Engineer: The target is phosphoribosyl-ATP pyrophosphatase: MNNTLERLATLLEERKNADPQHSYVAHLYQAGQDKILKKLGEEAIETILAAKSRESDAIIYETADLWFHSLVMLAESGLRPEQVLSELERRFGLSGLEEKANRG

The starting nanobody is: EVQLVESGGGLVQPGRSLTLSCAASGFISSFYRIGWYRQAPGKQRELVAAIKYRSTEYADSVKGRFTISRDNAKNSIYLQMNSLRPEDTALYYCAAIRSPLSTNFYWGQGTQVTVSS

Backbone model:
């Protein structure tokens, strides 16, 4: 879905008002940035381990969980995934300019 | 529709071991995260240990003494508690969520663990 990241970001923002005792994400916000960053680092390690195992289902699962916690980090800092996508699109623009230059 | 039932609590002497069990009525593999929480008299409920997919998490106070495990065939999780201390005395709850976006934890009724000197 083209809008999956947007939908996730909207839900993660809403979870700032949820009860930390009943919402995993609200609990992370209450615990603070250091806890969120620690969790993100742990998920990065889990993703690396899954990749080393070459198990496709595990790679997809842990990559999704890594992306999820990256979105939590962005939300805690007042940022949205559209800003990251804009940066990635900027890089396409630079590549596109090189292609045009090479065509002459 | 999912029920979590704890068992294995009891009265034990300091330094001894105890194993808690949590049986789920639904498929345990369908949960994003499942684990153990505890609430001591006069304290807030706190995480003890949890399993997410292939990883485990522990509270600092129990690391090295407690081990969480999962048996998908028996649709159960376990908490092996070694070197028990009086401060481990609490009502222990099994809890689970289906998604990291969930706002509804499934909670068991709890099993009492009392470590008496």
């Amino acid at each position: 879905m083209n809008n999956t990241l947007e939908r996730l970001a909207t839900l993660l923002e809403e979870r700032k008002n949820a009860d930390p005792q009943h919402s995993y994400v609200a609990h992370l916000y209450q615990a603070g940035q250091d806890k969120i960053l620690k969790k993100l680092g742990e998920e990065a390690i889990e993703t690396i381990l899954a990749a080393k195992s070459r198990e496709s289902d595990a790679i997809i699962y842990e990559t999704a969980d890594l992306w999820f916690h990256s979105l939590v980090m962005l939300a805690e800092s007042g940022l949205r995934p559209e800003q990251v996508l804009s940066e990635l699109e900027r890089r396409f623009g630079l590549s596109g300019l090189e292609e045009k230059a090479n065509r002459g | 529709e999912v029920q979590l039932v704890e068992s294995g609590g009891g009265l034990v002497q300091p330094g001894r071991s105890l194993t808690l069990s949590c049986a789920a009525s639904g498929f345990i593999s369908s949960f994003y995260r499942i684990g153990w929480y505890r609430q001591a008299p006069g304290k807030q409920r706190e995480l003890v240990a949890a399993i997410k997919y292939r990883s485990t998490e522990y509270a600092d106070s129990v690391k090295g003494r407690f081990t969480i495990s999962r048996d998908n065939a028996k649709n159960s999780i376990y908490l092996q508690m070694n070197s028990l201390r009086p401060e481990d005395t609490a009502l222990y709850y099994c809890a689970a969520i289906r998604s990291p976006l969930s706002t509804n934890f499934y909670w068991g009724q709890g099993t009492q663990v009392t470590v008496s000197s």

Analyst: All structures and outcomes here are computed predictions, unverified by measurement.

Engineer: Numbering each chain sequentially, how do arginines in place of the binder's Ser55 and Asn104 affect recognition of the target?

Analyst: Predicted recognition looks essentially the same, so the start remains the running best. In CDR2, Arg55 keeps serine's contact with target Glu46 and adds salt bridges to Glu43 and Glu46. In CDR3, Arg104 forms a backbone hydrogen bond with target His22. Losses elsewhere, including binder Lys52's bridge to target Glu62, may cancel these gains.

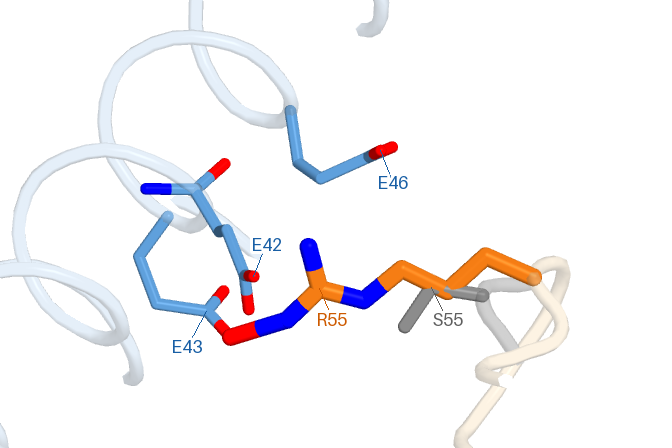
Arginine (orange) in place of binder Ser55 (gray), with target Glu42, Glu43 and Glu46 (blue). Here and below, any dashes link polar atoms that lie close in one sampled model; the description keeps to bonds found in a majority of the models.

Engineer: Would ordering tyrosines in place of Lys52 and Phe105 give me a better binder?

Analyst: Yes, a better one is predicted, and both swaps carry forward. Position 52 trades salt bridges with target Glu43, Glu62 and Asp65 for packing against Tyr24 and Lys39. Tyr105 touches target His22 and Ser23 as phenylalanine does. A neutral ring may suit the space beside target Lys39 better than another positive charge, though neither swap is tested alone.

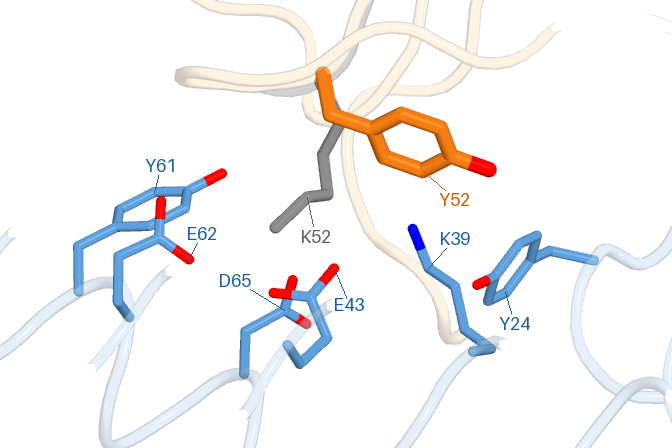
Tyrosine in place of binder Lys52, with target Tyr24, Lys39, Glu43, Glu62 and Asp65.

Engineer: Suppose the binder has glutamine in place of Arg33 and threonine in place of Tyr105. Does it become poorer?

Analyst: No, it is predicted to improve and becomes the running best. Gln33 in CDR1 largely gives up arginine's contact with target Tyr24. Thr105 loses packing against target Ser23 but hydrogen-bonds to the backbone of His22. In the binder's framework, Trp107 gains a hydrogen bond to target Gln21's backbone, and Asp60 a salt bridge to target Lys38. The smaller side chains may together let the binder settle closer.

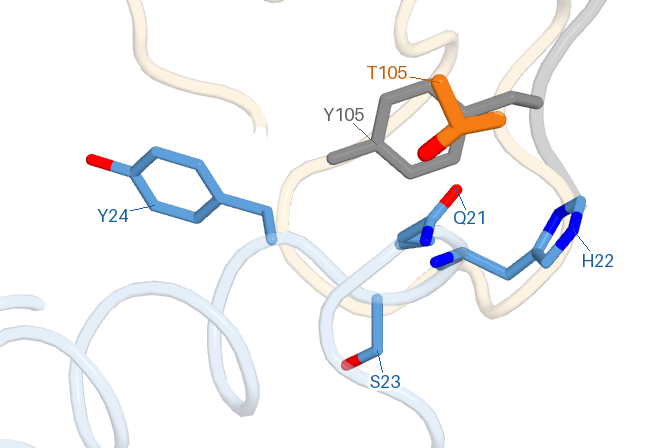
Threonine in place of binder Tyr105, with target Gln21, His22, Ser23 and Tyr24.

Engineer: Would phenylalanine in place of Tyr32 and leucine in place of Glu57 hurt the binder's grip?

Analyst: Yes, predicted binding weakens sharply, with no reliable bound arrangement. In the running best, CDR1's Tyr32 rests against target Tyr24 and hydrogen-bonds to Asp65, while CDR2's Glu57 forms salt bridges with target Lys35 and Lys39. Phenylalanine lacks the hydroxyl and leucine the charge, so either loss could matter.

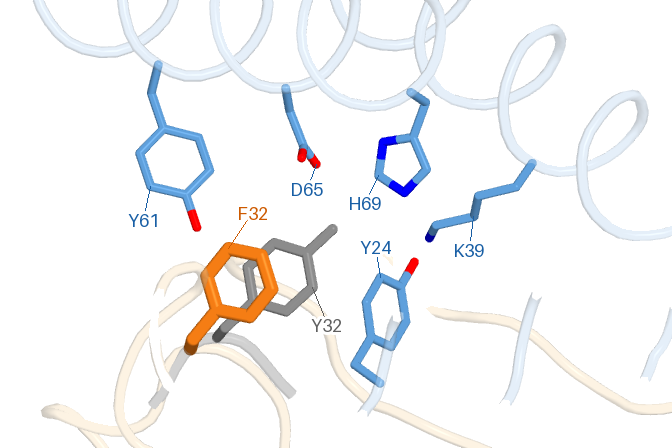
Phenylalanine in place of binder Tyr32, laid onto the earlier design's pose, with target Tyr24 and Asp65.

Engineer: Where does a binder with methionine in place of Tyr32 and leucine in place of Tyr53 land relative to the running best?

Analyst: Far below it in the predictions. Its placement is too uncertain to describe new contacts. The swaps remove Tyr32's ring and hydroxyl, plus the CDR2 ring lying against target Ala58 and Tyr61. Aliphatic chains may be poor substitutes for those flat surfaces.

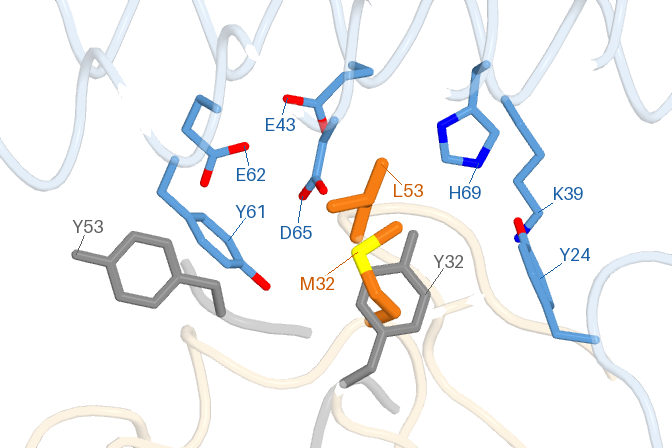
Methionine and leucine in place of binder Tyr32 and Tyr53, with target Tyr24, Tyr61 and Asp65.

Engineer: What happens to recognition with aspartate in place of the binder's Glu57 and isoleucine in place of Pro100?

Analyst: Predicted recognition suffers badly. The shorter Asp57 still reaches target Lys35 but loses Lys39. Ile100 in CDR3 touches target Tyr24 and Phe68 as proline does, yet binder Tyr32 loses its hydrogen bond to target Asp65. Proline's rigidity may help organise this region.

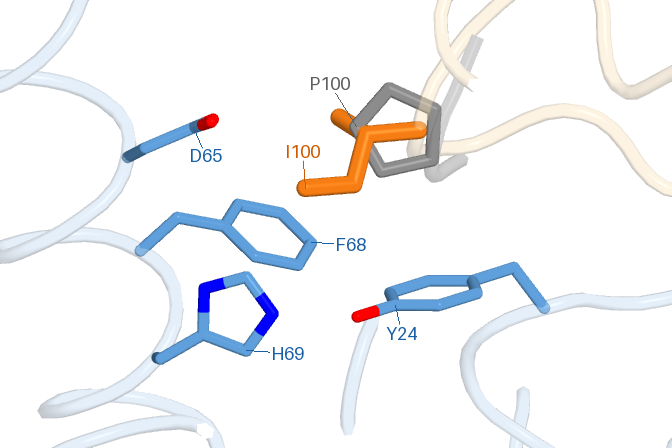
Isoleucine in place of binder Pro100, with target Tyr24, Asp65, Phe68 and His69.

Engineer: Would ordering tryptophan in place of Pro100 and tyrosine in place of Thr103 give me a better binder?

Analyst: No, a far worse one is predicted. Trp100 keeps proline's partners and adds target Ala64 and Asp65. Tyr103 leaves target Arg15 for Ala18, Asp19, His22 and Ser23. The added contacts don't explain the drop, though bulky rings might strain CDR3.

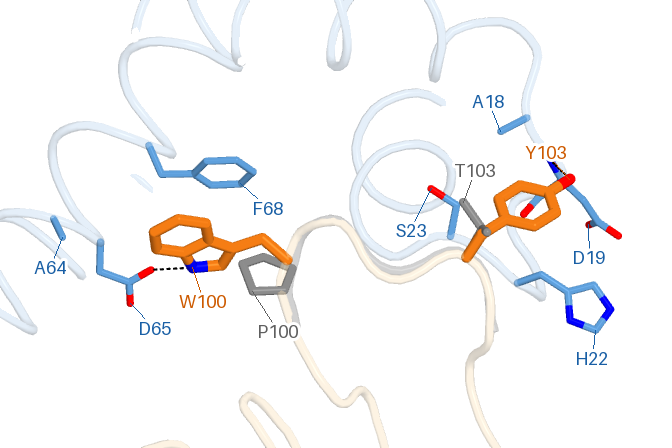
Tryptophan and tyrosine in place of binder Pro100 and Thr103, with target Asp19, His22, Asp65 and Phe68.

Engineer: Suppose lysines stand in place of Tyr52 and Thr103. Is the binder poorer?

Analyst: Yes, it is predicted to be poorer. Lys52 regains salt bridges with target Glu43 and Asp65, but puts a positive charge beside Lys39, where tyrosine packs. Lys103 keeps threonine's contact with target Arg15. Together with the earlier gain, this suggests tyrosine suits position 52 better.

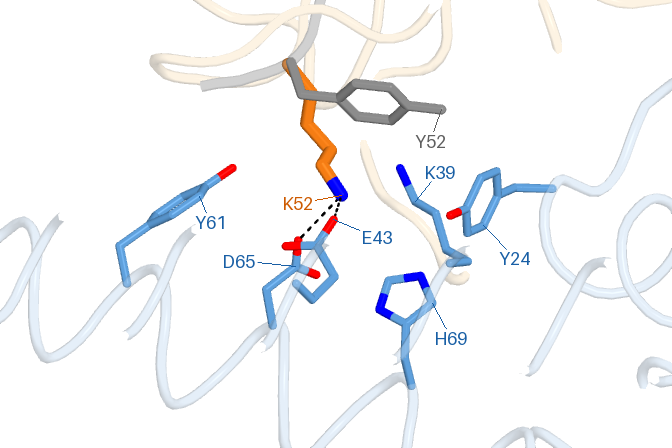
Lysine in place of binder Tyr52, with target Lys39, Glu43 and Asp65.

Engineer: Would isoleucine in place of Tyr32 and leucine in place of Thr103 hurt the binder's grip?

Analyst: Yes, binding is expected to weaken greatly, and no dependable complex emerges. Isoleucine cannot supply tyrosine's hydrogen bond to target Asp65, a plausible cause, although replacing the threonine beside target Arg15 may contribute.

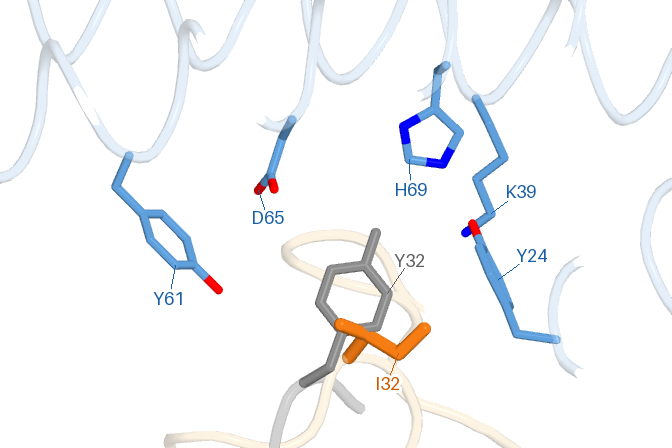
Isoleucine in place of binder Tyr32, with target Tyr24, Tyr61 and Asp65.

Engineer: Where do isoleucines in place of Glu57 and Leu101 put the binder relative to the running best?

Analyst: Below it, as modelled. Ile57 loses the bridges to target Lys35 and Lys39 and only grazes Glu42. Like leucine, Ile101 in CDR3 nestles against target Leu11 and Phe68 and hydrogen-bonds through its backbone to Arg15. The lost charge looks the likelier cause.

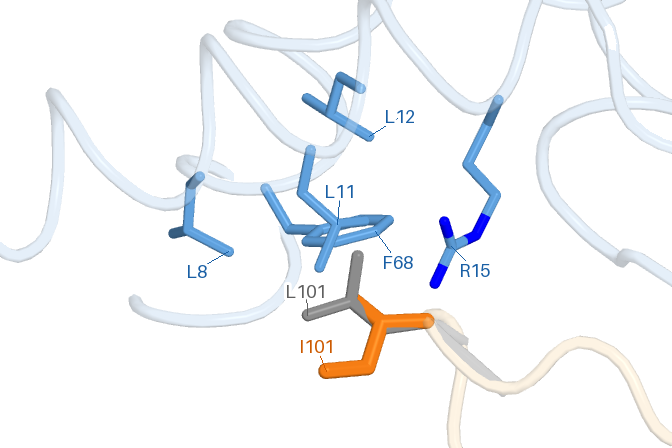
Isoleucine in place of binder Leu101, with target Leu11, Arg15 and Phe68.

Engineer: How does recognition respond to histidine in place of the binder's Tyr32 and arginine in place of Ser55?

Analyst: It suffers severely in the prediction, leaving the binder's position unresolved. Arg55, replacing the serine beside target Glu46, is tolerated in an earlier design, so suspicion falls on His32. Its shorter side chain may not reach target Asp65.

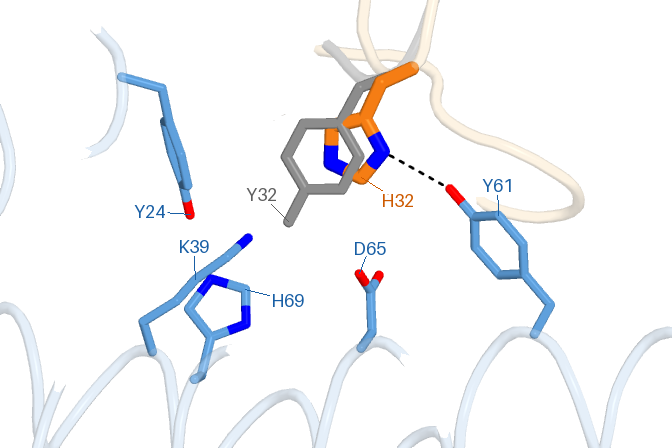
Histidine in place of binder Tyr32, with target Tyr24, Asp65 and His69.

Engineer: Would ordering valine in place of Ile97 and tyrosine in place of Asn104 get me a better binder?

Analyst: No, an equivalent one is predicted, so the running best stands. The smaller Val97 in CDR3 nearly loses contact with target Tyr24. Tyr104 keeps the backbone hydrogen bond to target His22, which needs no particular side chain, and adds packing there. The changes may offset each other.

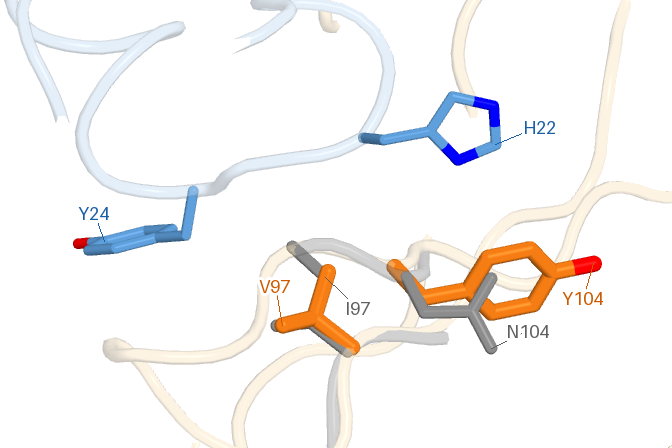
Tyrosine and valine in place of binder Asn104 and Ile97, with target His22 and Tyr24.

Engineer: Suppose I have arginine in place of Tyr53 and glutamate in place of Pro100. Is that a poorer binder?

Analyst: Yes, much poorer by prediction. Arg53 keeps target Tyr61 but loses Ala58, and Glu100 brings a negative charge near target Asp65. Binder Tyr32 loses its hold on that aspartate, and binder Arg54 its salt bridge to target Glu55. Repulsion may be unsettling the neighbouring contacts.

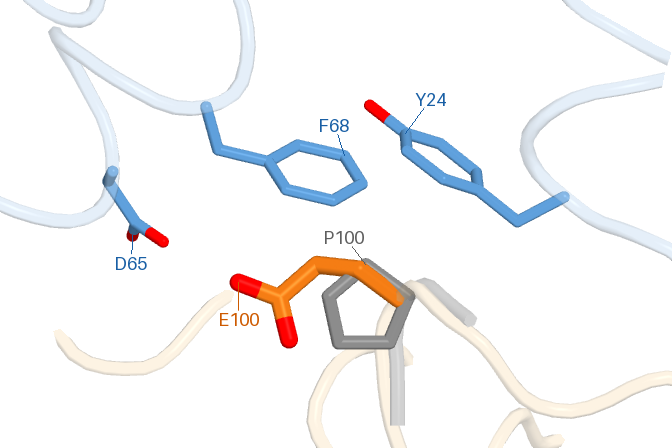
Glutamate in place of binder Pro100, with target Tyr24, Asp65 and Phe68.

Engineer: Would valine in place of Ile34 and isoleucine in place of Leu101 hurt the binder's grip?

Analyst: No, predicted grip improves, making this the running best. Neither residue at CDR1 position 34 steadily touches the target, and Ile101 keeps leucine's contacts with target Leu11, Arg15 and Phe68. The contacts don't explain the gain; a subtle change in internal packing or loop shape is possible.

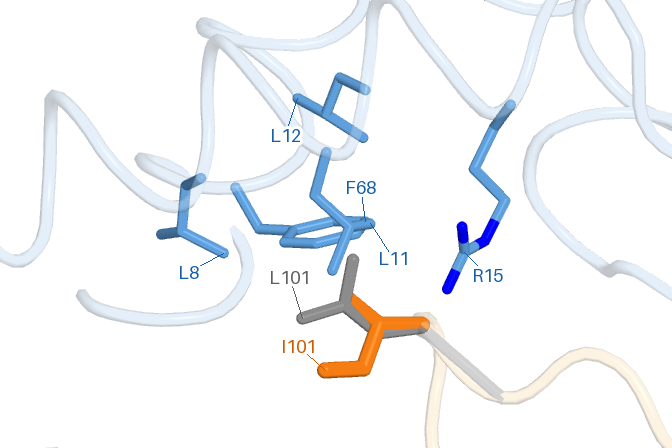
Isoleucine in place of binder Leu101, with target Leu8, Leu11, Leu12, Arg15 and Phe68.

Engineer: Where does a binder with threonine in place of Ser55 and tyrosine in place of Glu57 land against the running best?

Analyst: Far below it, as computed. Thr55 still touches target Glu46, but Tyr57 merely brushes target Lys35, and both of glutamate's salt bridges vanish. This again suggests that the target's lysine pair favors an acidic partner.

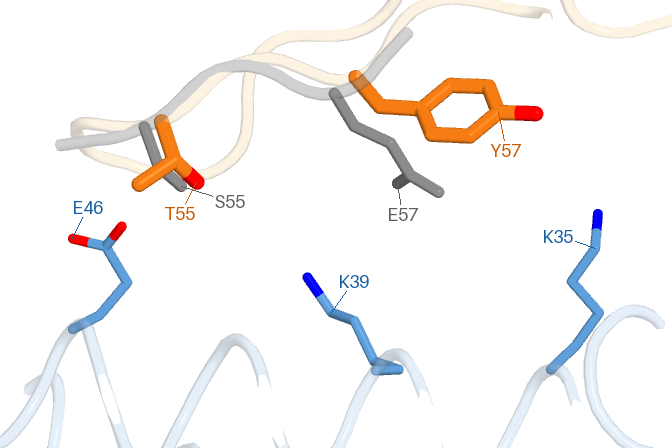
Tyrosine and threonine in place of binder Glu57 and Ser55, with target Lys35, Lys39 and Glu46.

Engineer: What do aspartate in place of the binder's Ser55 and methionine in place of Ser102 do to recognition?

Analyst: Predicted recognition suffers. Asp55 keeps serine's packing but sets a negative charge among target Glu43, Glu46 and Glu62. Position 102 in CDR3 only skims the target with either side chain, so repulsion is the likelier explanation.

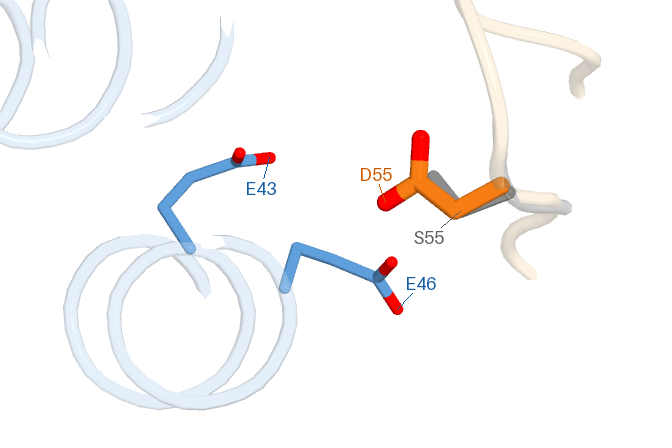
Aspartate in place of binder Ser55, with target Glu43 and Glu46.

Engineer: Would ordering histidine in place of Tyr32 and isoleucine in place of Ser102 give me a better binder?

Analyst: No, a far worse one is predicted, without a trustworthy binding geometry. Ser102 hardly engages the target, so losing tyrosine's fit against target Tyr24 and Asp65 probably matters more, though isoleucine could also distort CDR3.

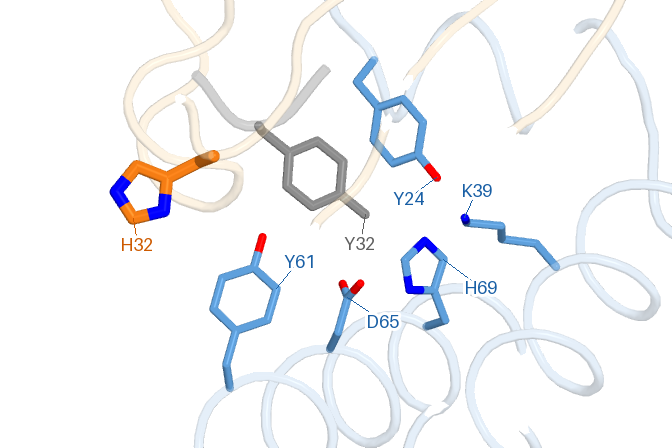
Histidine in place of binder Tyr32, with target Tyr24, Lys39, Tyr61 and Asp65.

Engineer: Which design is best overall?

Analyst: The one carrying Gln33, Val34, Tyr52, Ile101 and Thr105. It is predicted to be far better than the start, with a confidently modelled interface: EVQLVESGGGLVQPGRSLTLSCAASGFISSFYQVGWYRQAPGKQRELVAAIYYRSTEYADSVKGRFTISRDNAKNSIYLQMNSLRPEDTALYYCAAIRSPISTNTYWGQGTQVTVSS

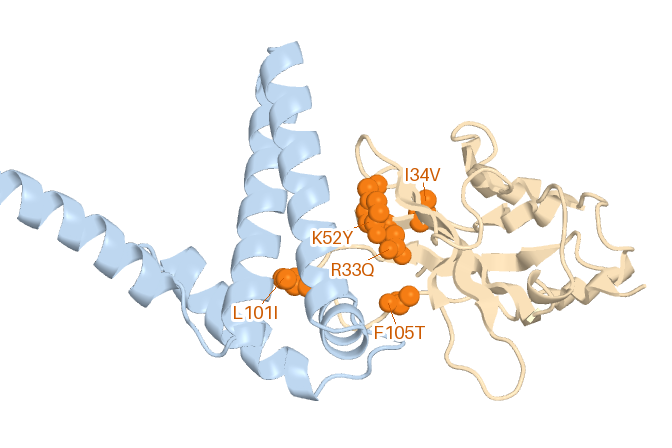
The whole final complex, with the target pale blue, the binder pale orange and side chains that differ from the start as orange spheres.

Engineer: What does this target want from a binder?

Analyst: The predictions favor tyrosines at binder positions 32, 52 and 53: the first bonding to target Asp65, the second against Lys39, the third against Ala58 and Tyr61. They favor compact hydrophobic residues in CDR3, Pro100 and Ile101, over target Tyr24, Phe68 and Leu11, and a small polar Thr105 beside target His22's backbone. Binder Glu57 supplies the charge and reach for target Lys35 and Lys39, while binder Arg54 and Asp60 pair with target Glu55 and Lys38.

Because the swaps come in pairs, individual roles remain inferences. Still, the predictions argue against replacing binder Tyr32, Glu57 or Pro100, restoring lysine at 52, or putting an acid at 55 or 100. They favor a matching shape and charge over simply adding contacts.